# Side chains at the interface of a minibinder and HypA

The target is the hydrogenase maturation factor HypA from Epsilonproteobacteria.

Target sequence: MHELSIVQSMMKIVEKASQGKEVKKLVVKIGKMSGIEPHFLKESFDFFKEGTVCETAEMEIIEVDVRIKCFGCGNESDIKGFDFHCPVCGSEKTKIIAGEEMHIEYIEVKE

Starting minibinder sequence: NYKTKRIWIGWEIRGDIIIIRMRLELPSGKVFRKTVELPWTERMQPDVHLIVIQAADDFLDEQ

Predicted starting complex, target first:
């Protein structure tokens, strides 16, 4: 549900940024904590791109690992799964500093 | 020939505000940035992408 809405939203932004010109590539950053599955997002893009400036475009997805900052020890760590305890000191006082991204990085436009 | 336009459009929700950050880098290397803060409530969640698109649309029209 949200992936389809996201694709439609991204395509409107891309169309405007391309000024109606053919788009060759769309590069997006997707955090592992964004709730978006990259494979499904790419399939949705491929489905909706027909008849648009993106018709022949390739979507490239940059996946971003979840990263936390620990307020207990100050360490920054990459983590997997849903355990947000600091892997160094075990503190629960952590903040997600990367891995929630969902945005366009850049496009390549003809001309 | 293809030219790269680097656009970055992201948002963050902090309680009762949404912060929308936008950046456009032209092929010349010139950079435009804008940050918009708008009121936010949870009932707006189904419309978050529309809100972000409208801000991005306005930003791109200004360039």
């Amino acid at each position: 549900m949200h992936e389809l809405s996201i694709v439609q939203s991204m395509m409107k932004i891309v169309e405007k940024a391309s000024q109606g010109k053919e788009v060759k590539k769309l590069v997006v950053k997707i955090g592992k904590m964004s709730g978006i599955e990259p494979h499904f997002l790419k399939e949705s893009f491929d489905f909706f791109k027909e008849g648009t400036v993106c018709e022949t475009a390739e979507m490239e997805i940059i996946e971003v690992d979840v990263r936390i900052k620990c307020f207990g020890c100050g360490n920054e760590s990459d983590i997997k799964g849903f355990d947000f305890h600091c892997p160094v000191c075990g503190s629960e006082k952590t903040k997600i500093i990367a891995g929630e991204e969902m945005h366009i990085e850049y496009i390549e436009v003809k001309e | 020939n293809y030219k790269t336009k680097r656009i970055w459009i992201g948002w963050e929700i902090r309680g009762d505000i949404i912060i929308i950050r936008m950046r456009l880098e032209l092929p010349s290397g010139k950079v435009f940035r804008k940050t918009v803060e708008l009121p936010w409530t949870e009932r707006m969640q189904p419309d978050v992408h529309l809100i972000v698109i409208q801000a991005a649309d306005d930003f791109l029209d200004e360039q």

All structures and effects on binding here are a computational model's best guesses, not measurements.

## The binder's first strand and its partner on HypA

The first mutant is K5I, in the binder's first strand. The starting design cannot be placed reliably on HypA, so Lys5 has no contacts to describe. Predicted affinity after K5I stands above that of the start, and this mutant becomes the running best. Ile5 rests against HypA's Ala17, Ile107 and Val109, and its backbone hydrogen-bonds to that of Ile107. A β-branched hydrophobic residue probably suits both this nonpolar patch and the strand pairing better than a charged lysine does.

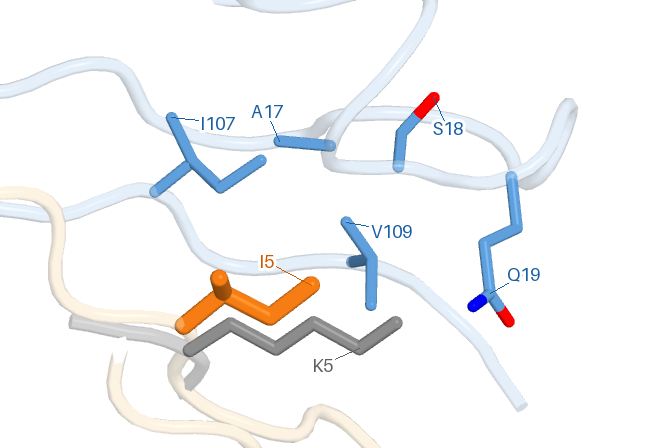
K5I near HypA's Ala17, Ile107 and Val109, with the old side chain in gray, the new one in orange and target residues in blue. The close-ups each come from a single predicted structure, whose polar contacts are dashed; the discussion ignores those that don't recur across predictions.

Next, I5S is combined with H49R. Ile5 holds the patch just described, while His49, in the binder's helix, touches HypA's Ser34, Ile36 and Met102 and hydrogen-bonds to the Ser34 backbone. In silico, the pair should lower affinity sharply, so it is dropped. The binder no longer settles into a dependable position. Serine gives up nonpolar surface and arginine may fit the histidine site poorly, but the two effects cannot be separated.

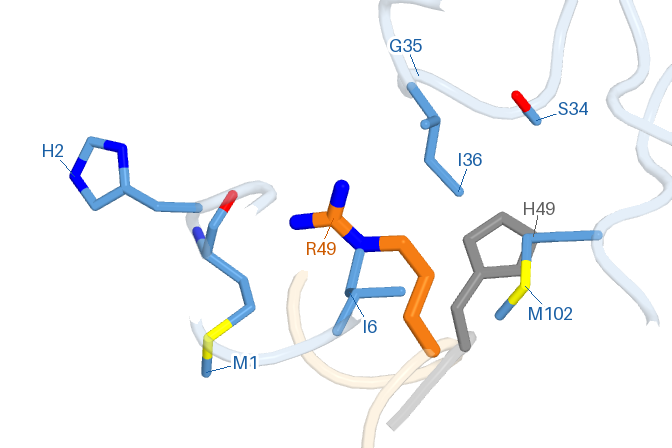
H49R laid onto the earlier design's pose, near HypA's Ser34, Ile36 and Met102.

K3W and T4F also come together. The binder's Lys3 pairs its backbone with HypA's Val109 and forms a salt bridge with Glu111, and its neighbor Thr4 lies against the target's Tyr106. The model suggests that this mutant binds less strongly than the running best, which stays in place. Its position on HypA is too uncertain to assign contacts. The lost charge, the aromatic bulk or both could be responsible.

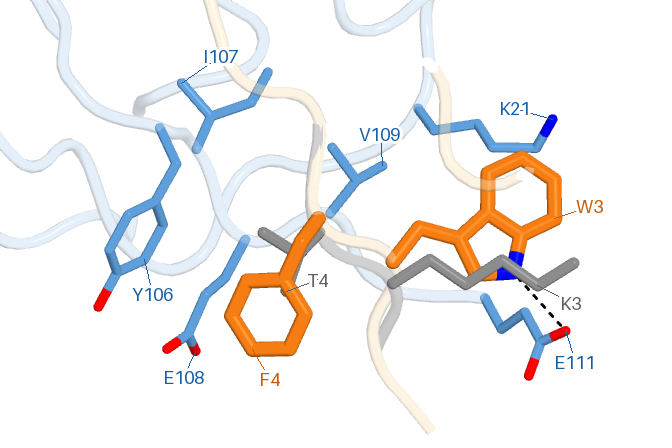
K3W and T4F beside HypA's Tyr106, Val109 and Glu111.

R6K replaces a binder arginine that leans on HypA's Tyr106. With the running best as the baseline, it leaves predicted affinity about where it was, and it is not kept. Lys6 only grazes the target's Glu105 and Tyr106, while the binder's Asp57 gains contact with HypA's Lys16. Close packing from position 6 may therefore contribute little.

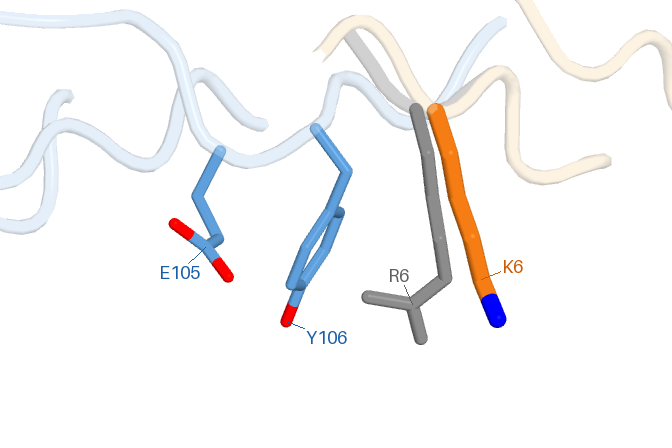
R6K beside HypA's Glu105 and Tyr106.

R6T puts a short, uncharged residue in place of the same arginine next to HypA's Tyr106. As modelled, the binder is about as sticky toward the target as before, so Arg6 stays. Thr6 merely brushes the target's Glu105 and Tyr106, and the binder's Asp61 stops packing against HypA's Lys16. Neither length nor positive charge seems essential at position 6.

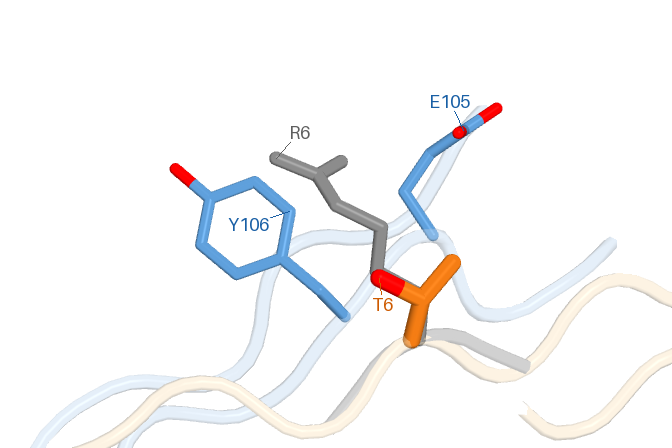
R6T with HypA's Glu105 and Tyr106.

Farther along the strand, I9S replaces an isoleucine that hardly reaches HypA's His103. Computed affinity after I9S stands far above that of the running best, and the replacement is carried forward with K5I. Ser9 makes just as little contact, but other binder residues gain packing: Lys3 against the target's Val109, Ile7 against its Ile13 and Trp8 against its His103. The serine's own contacts do not explain the gain. Possibly the smaller, polar residue lets the strand settle more closely.

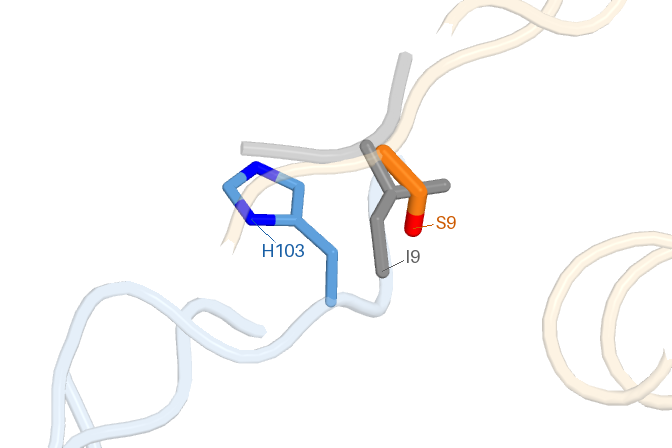
I9S next to HypA's His103.

## Around HypA's Ile13 and along the paired strands

A56V enlarges an alanine in the binder's helix that just skims HypA's Ile13. In silico, this should make little difference to affinity, and the running best is unchanged. Val56 does pack against Ile13, and the binder gains contact with HypA's Met102 and a salt bridge to its Glu111. Other contacts disappear, including that between the binder's Ile7 and the target's Ile13, so gains and losses may cancel.

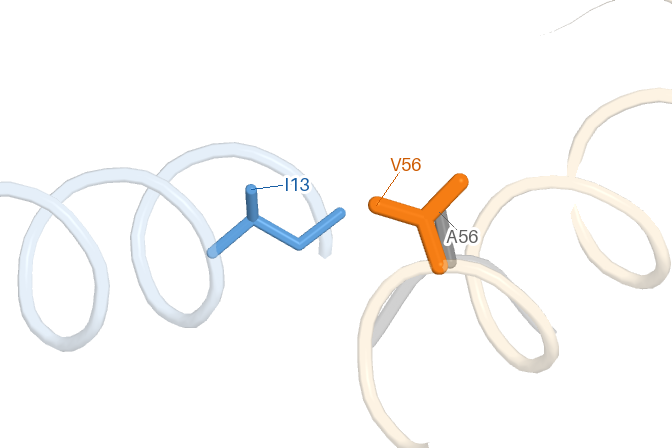
A56V facing HypA's Ile13.

R6M swaps the binder arginine lying on HypA's Tyr106 for a nonpolar chain. This mutant is predicted to bind less strongly than the running best and is set aside. Met6 still rests on Tyr106, but contacts shift elsewhere: the binder's Lys3 loses its packing against HypA's Val109, and its Ile53 trades the target's Met10 for Met102. Since lysine and threonine are tolerated in the earlier background, polarity may matter more here than packing.

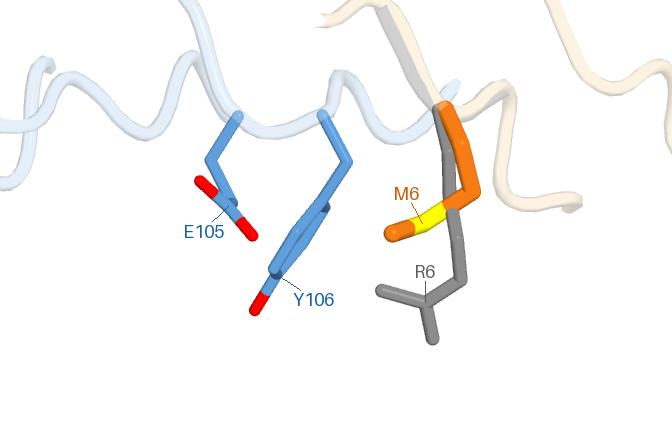
R6M alongside HypA's Glu105 and Tyr106.

K3H changes a binder lysine that now touches HypA's Val109 and Glu111 and pairs with the Val109 backbone. Relative to the running best, expected affinity stays near baseline, and Lys3 is retained. His3 preserves the backbone hydrogen bond and the Glu111 contact, though neither it nor the binder's Ile5 packs against Val109. The strand pairing may be what counts most at this position.

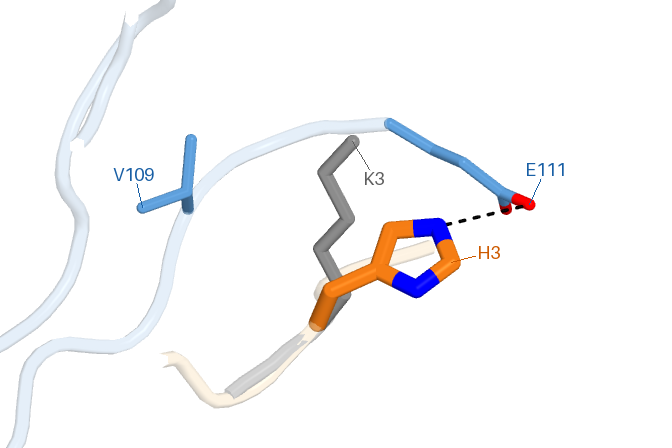
K3H near HypA's Val109 and Glu111.

I7Y alters a binder residue that sits against HypA's Ile13 and Ile104, with its backbone bonded to that of Glu105. In the prediction, it renders the binder much less sticky toward the target, and it is discarded. Tyr7 keeps the backbone bond and Ile104 but loses Ile13. The binder's helix also loses packing against the target's Met10 and Ile13, despite a new salt bridge from its Asp57 to HypA's Lys12. The large ring probably fits badly between the target's helix and strand.

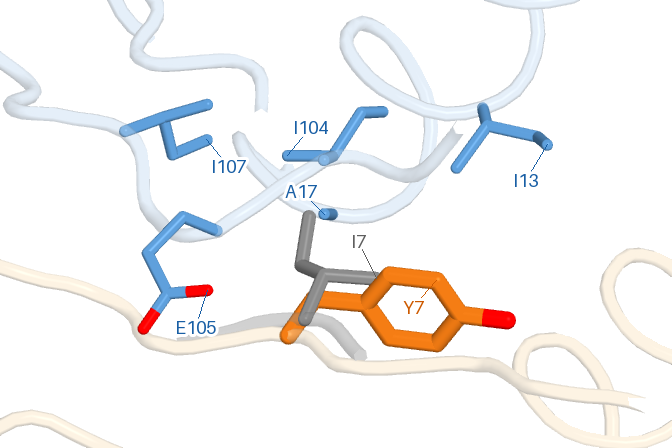
I7Y among HypA's Ile13, Ala17, Ile104, Glu105 and Ile107.

R6L returns to the binder arginine that contacts HypA's Tyr106. Modelled affinity after R6L falls below that of the running best, so arginine remains. Leucine maintains the Tyr106 contact, but the binder's Lys3 again loses packing against HypA's Val109, and its Asp57 loses a backbone hydrogen bond with the target's Lys16. As with methionine, a greasy side chain seems ill suited to what may be a partly exposed site.

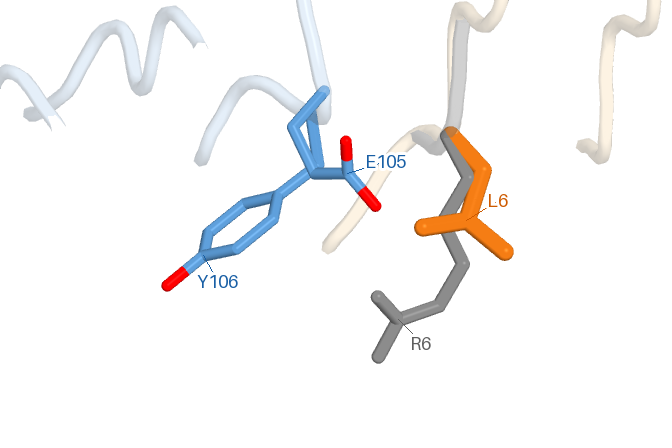
R6L next to HypA's Glu105 and Tyr106.

## The binder's helix and the start of its strand

L50R puts a charge into the binder's helix, where Leu50 lies against HypA's Ser5. In silico, it should lower affinity, and it is not adopted. Arg50 finds no lasting partner on the target. Nearby, the binder's Pro46 and His49 lose their hydrogen bonds to HypA's His2 and Ser34, respectively, and its Ile53 moves from the target's Met10 to Met102. A long, charged side chain may unsettle this end of the helix.

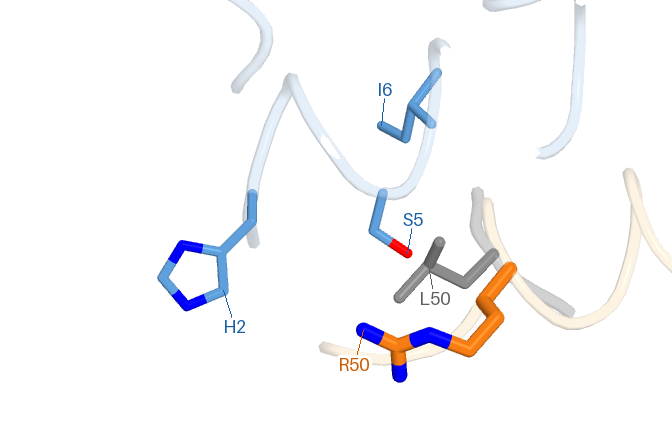
L50R near HypA's His2, Ser5 and Ile6.

Y2V and L60G shrink residues in the binder's strand and helix together. Tyr2 touches HypA's Lys24, Val109 and Lys110, while Leu60 covers its Ile13, Lys16 and Ala17. This mutant is expected to bind far less strongly than the running best and goes no further. Val2 contacts the target's Glu108 instead, Gly60 scarcely meets Lys16, and the salt bridge from the binder's Asp57 to that lysine breaks. Both replacements remove packing surface, and glycine also tends to destabilize helices, so either could account for the drop.

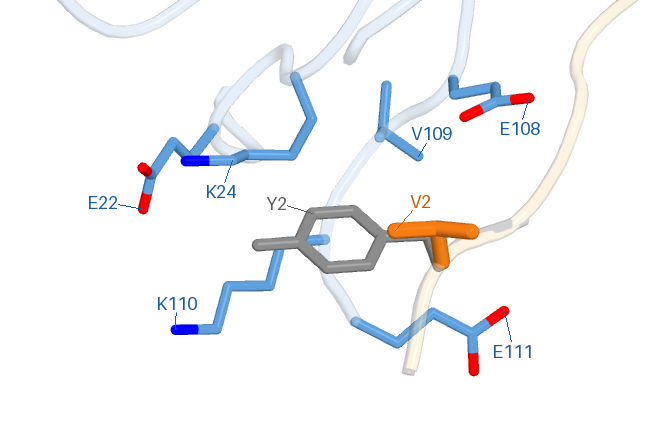
Y2V with HypA's Lys24, Glu108, Val109 and Lys110.

R6K comes up again, now with Ser9 in the binder and Arg6 still resting on HypA's Tyr106. Against the running best, it keeps computed affinity roughly at baseline and is not carried forward. Lys6 touches the target's Glu105 and Tyr106 only lightly, and other contacts are unchanged. Lysine is thus tolerated in the same background where methionine and leucine are not, which supports a preference for polar residues.

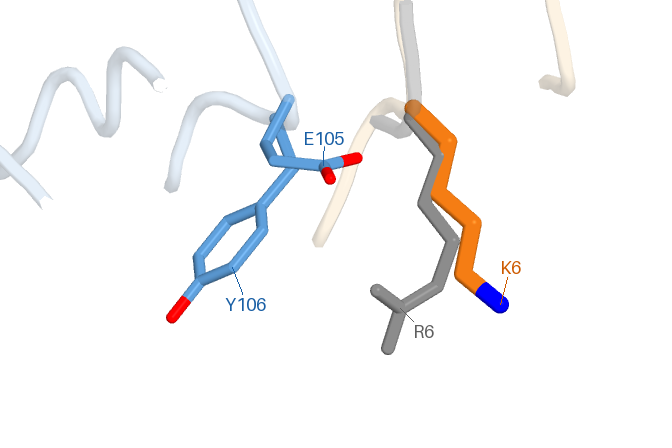
R6K shown against HypA's Glu105 and Tyr106.

I53L is paired with A56V in the binder's helix. Ile53 contacts HypA's Ser9, Met10 and Ile13, whereas Ala56 only just reaches Ile13. The two replacements are predicted to make the binder stickier toward the target, and this mutant becomes the running best. Leu53 keeps the isoleucine's partners and adds the target's Ile6 and Met102, while Val56 packs against Ile13. The binder's Asp57 and Asp61 give up some contact. Because A56V alone changes little, the gain probably depends on leucine's broader reach, though it may need the valine too.

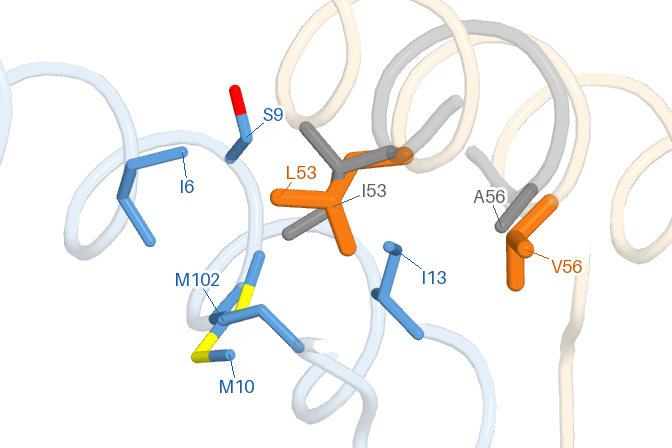
I53L and A56V facing HypA's Ile6, Ser9, Met10, Ile13 and Met102.

D61E lengthens a binder side chain that forms a salt bridge with HypA's Lys16. Predicted affinity after D61E stands about level with that of the running best, so Asp61 stays. Glu61 makes the same salt bridge, presumably because the flexible lysine can meet either acid.

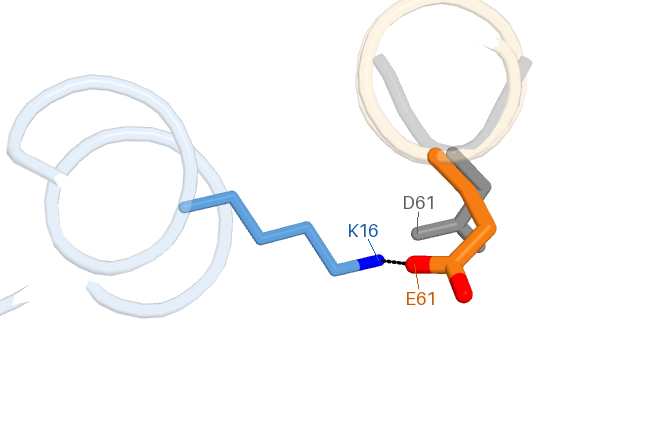
D61E beside HypA's Lys16.

## The whole interface

The best design overall carries K5I, I9S, I53L and A56V. It is predicted to bind far better than the start, and its interface is modelled with confidence.

Final sequence: NYKTIRIWSGWEIRGDIIIIRMRLELPSGKVFRKTVELPWTERMQPDVHLIVLQAVDDFLDEQ

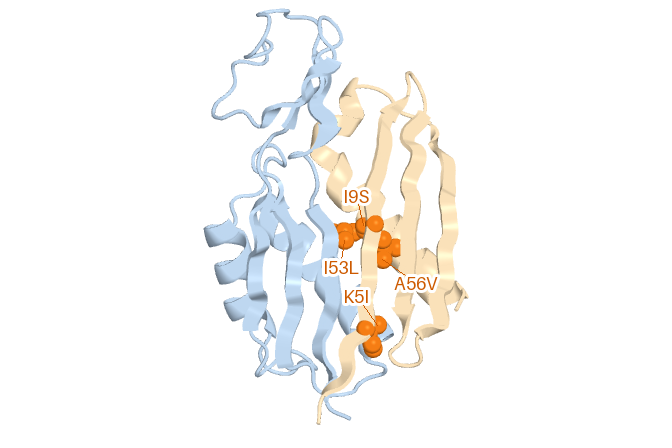
The final complex, with HypA in pale blue, the binder in pale orange and the side chains that differ from the start as orange spheres.

The predictions favor a binder that pairs a strand with HypA's C-terminal stretch and lays a helix against its N-terminal helix. Binder positions 1, 3, 5 and 7 make backbone hydrogen bonds to the target's Glu111, Val109, Ile107 and Glu105, respectively. Isoleucine suits the nonpolar sites at binder positions 5 and 7, position 6 prefers a polar side chain, and position 9 does much better with serine than with isoleucine. Position 3 accepts lysine or histidine.

On the binder's helix, the favored design presents a hydrophobic face of Leu50, Leu53, Val56 and Leu60 to the surface around HypA's Ile6, Met10 and Ile13. At one end, the binder's His49 hydrogen-bonds to the target's Ser34, and at the other, acids at binder positions 57 and 61 pair with HypA's Lys16.

In the binder, the predictions argue against lysine at 5, methionine or leucine at 6, tyrosine at 7 and arginine at 50. They also disfavor I5S with H49R, K3W with T4F, and Y2V with L60G, although those replacements are judged only as pairs.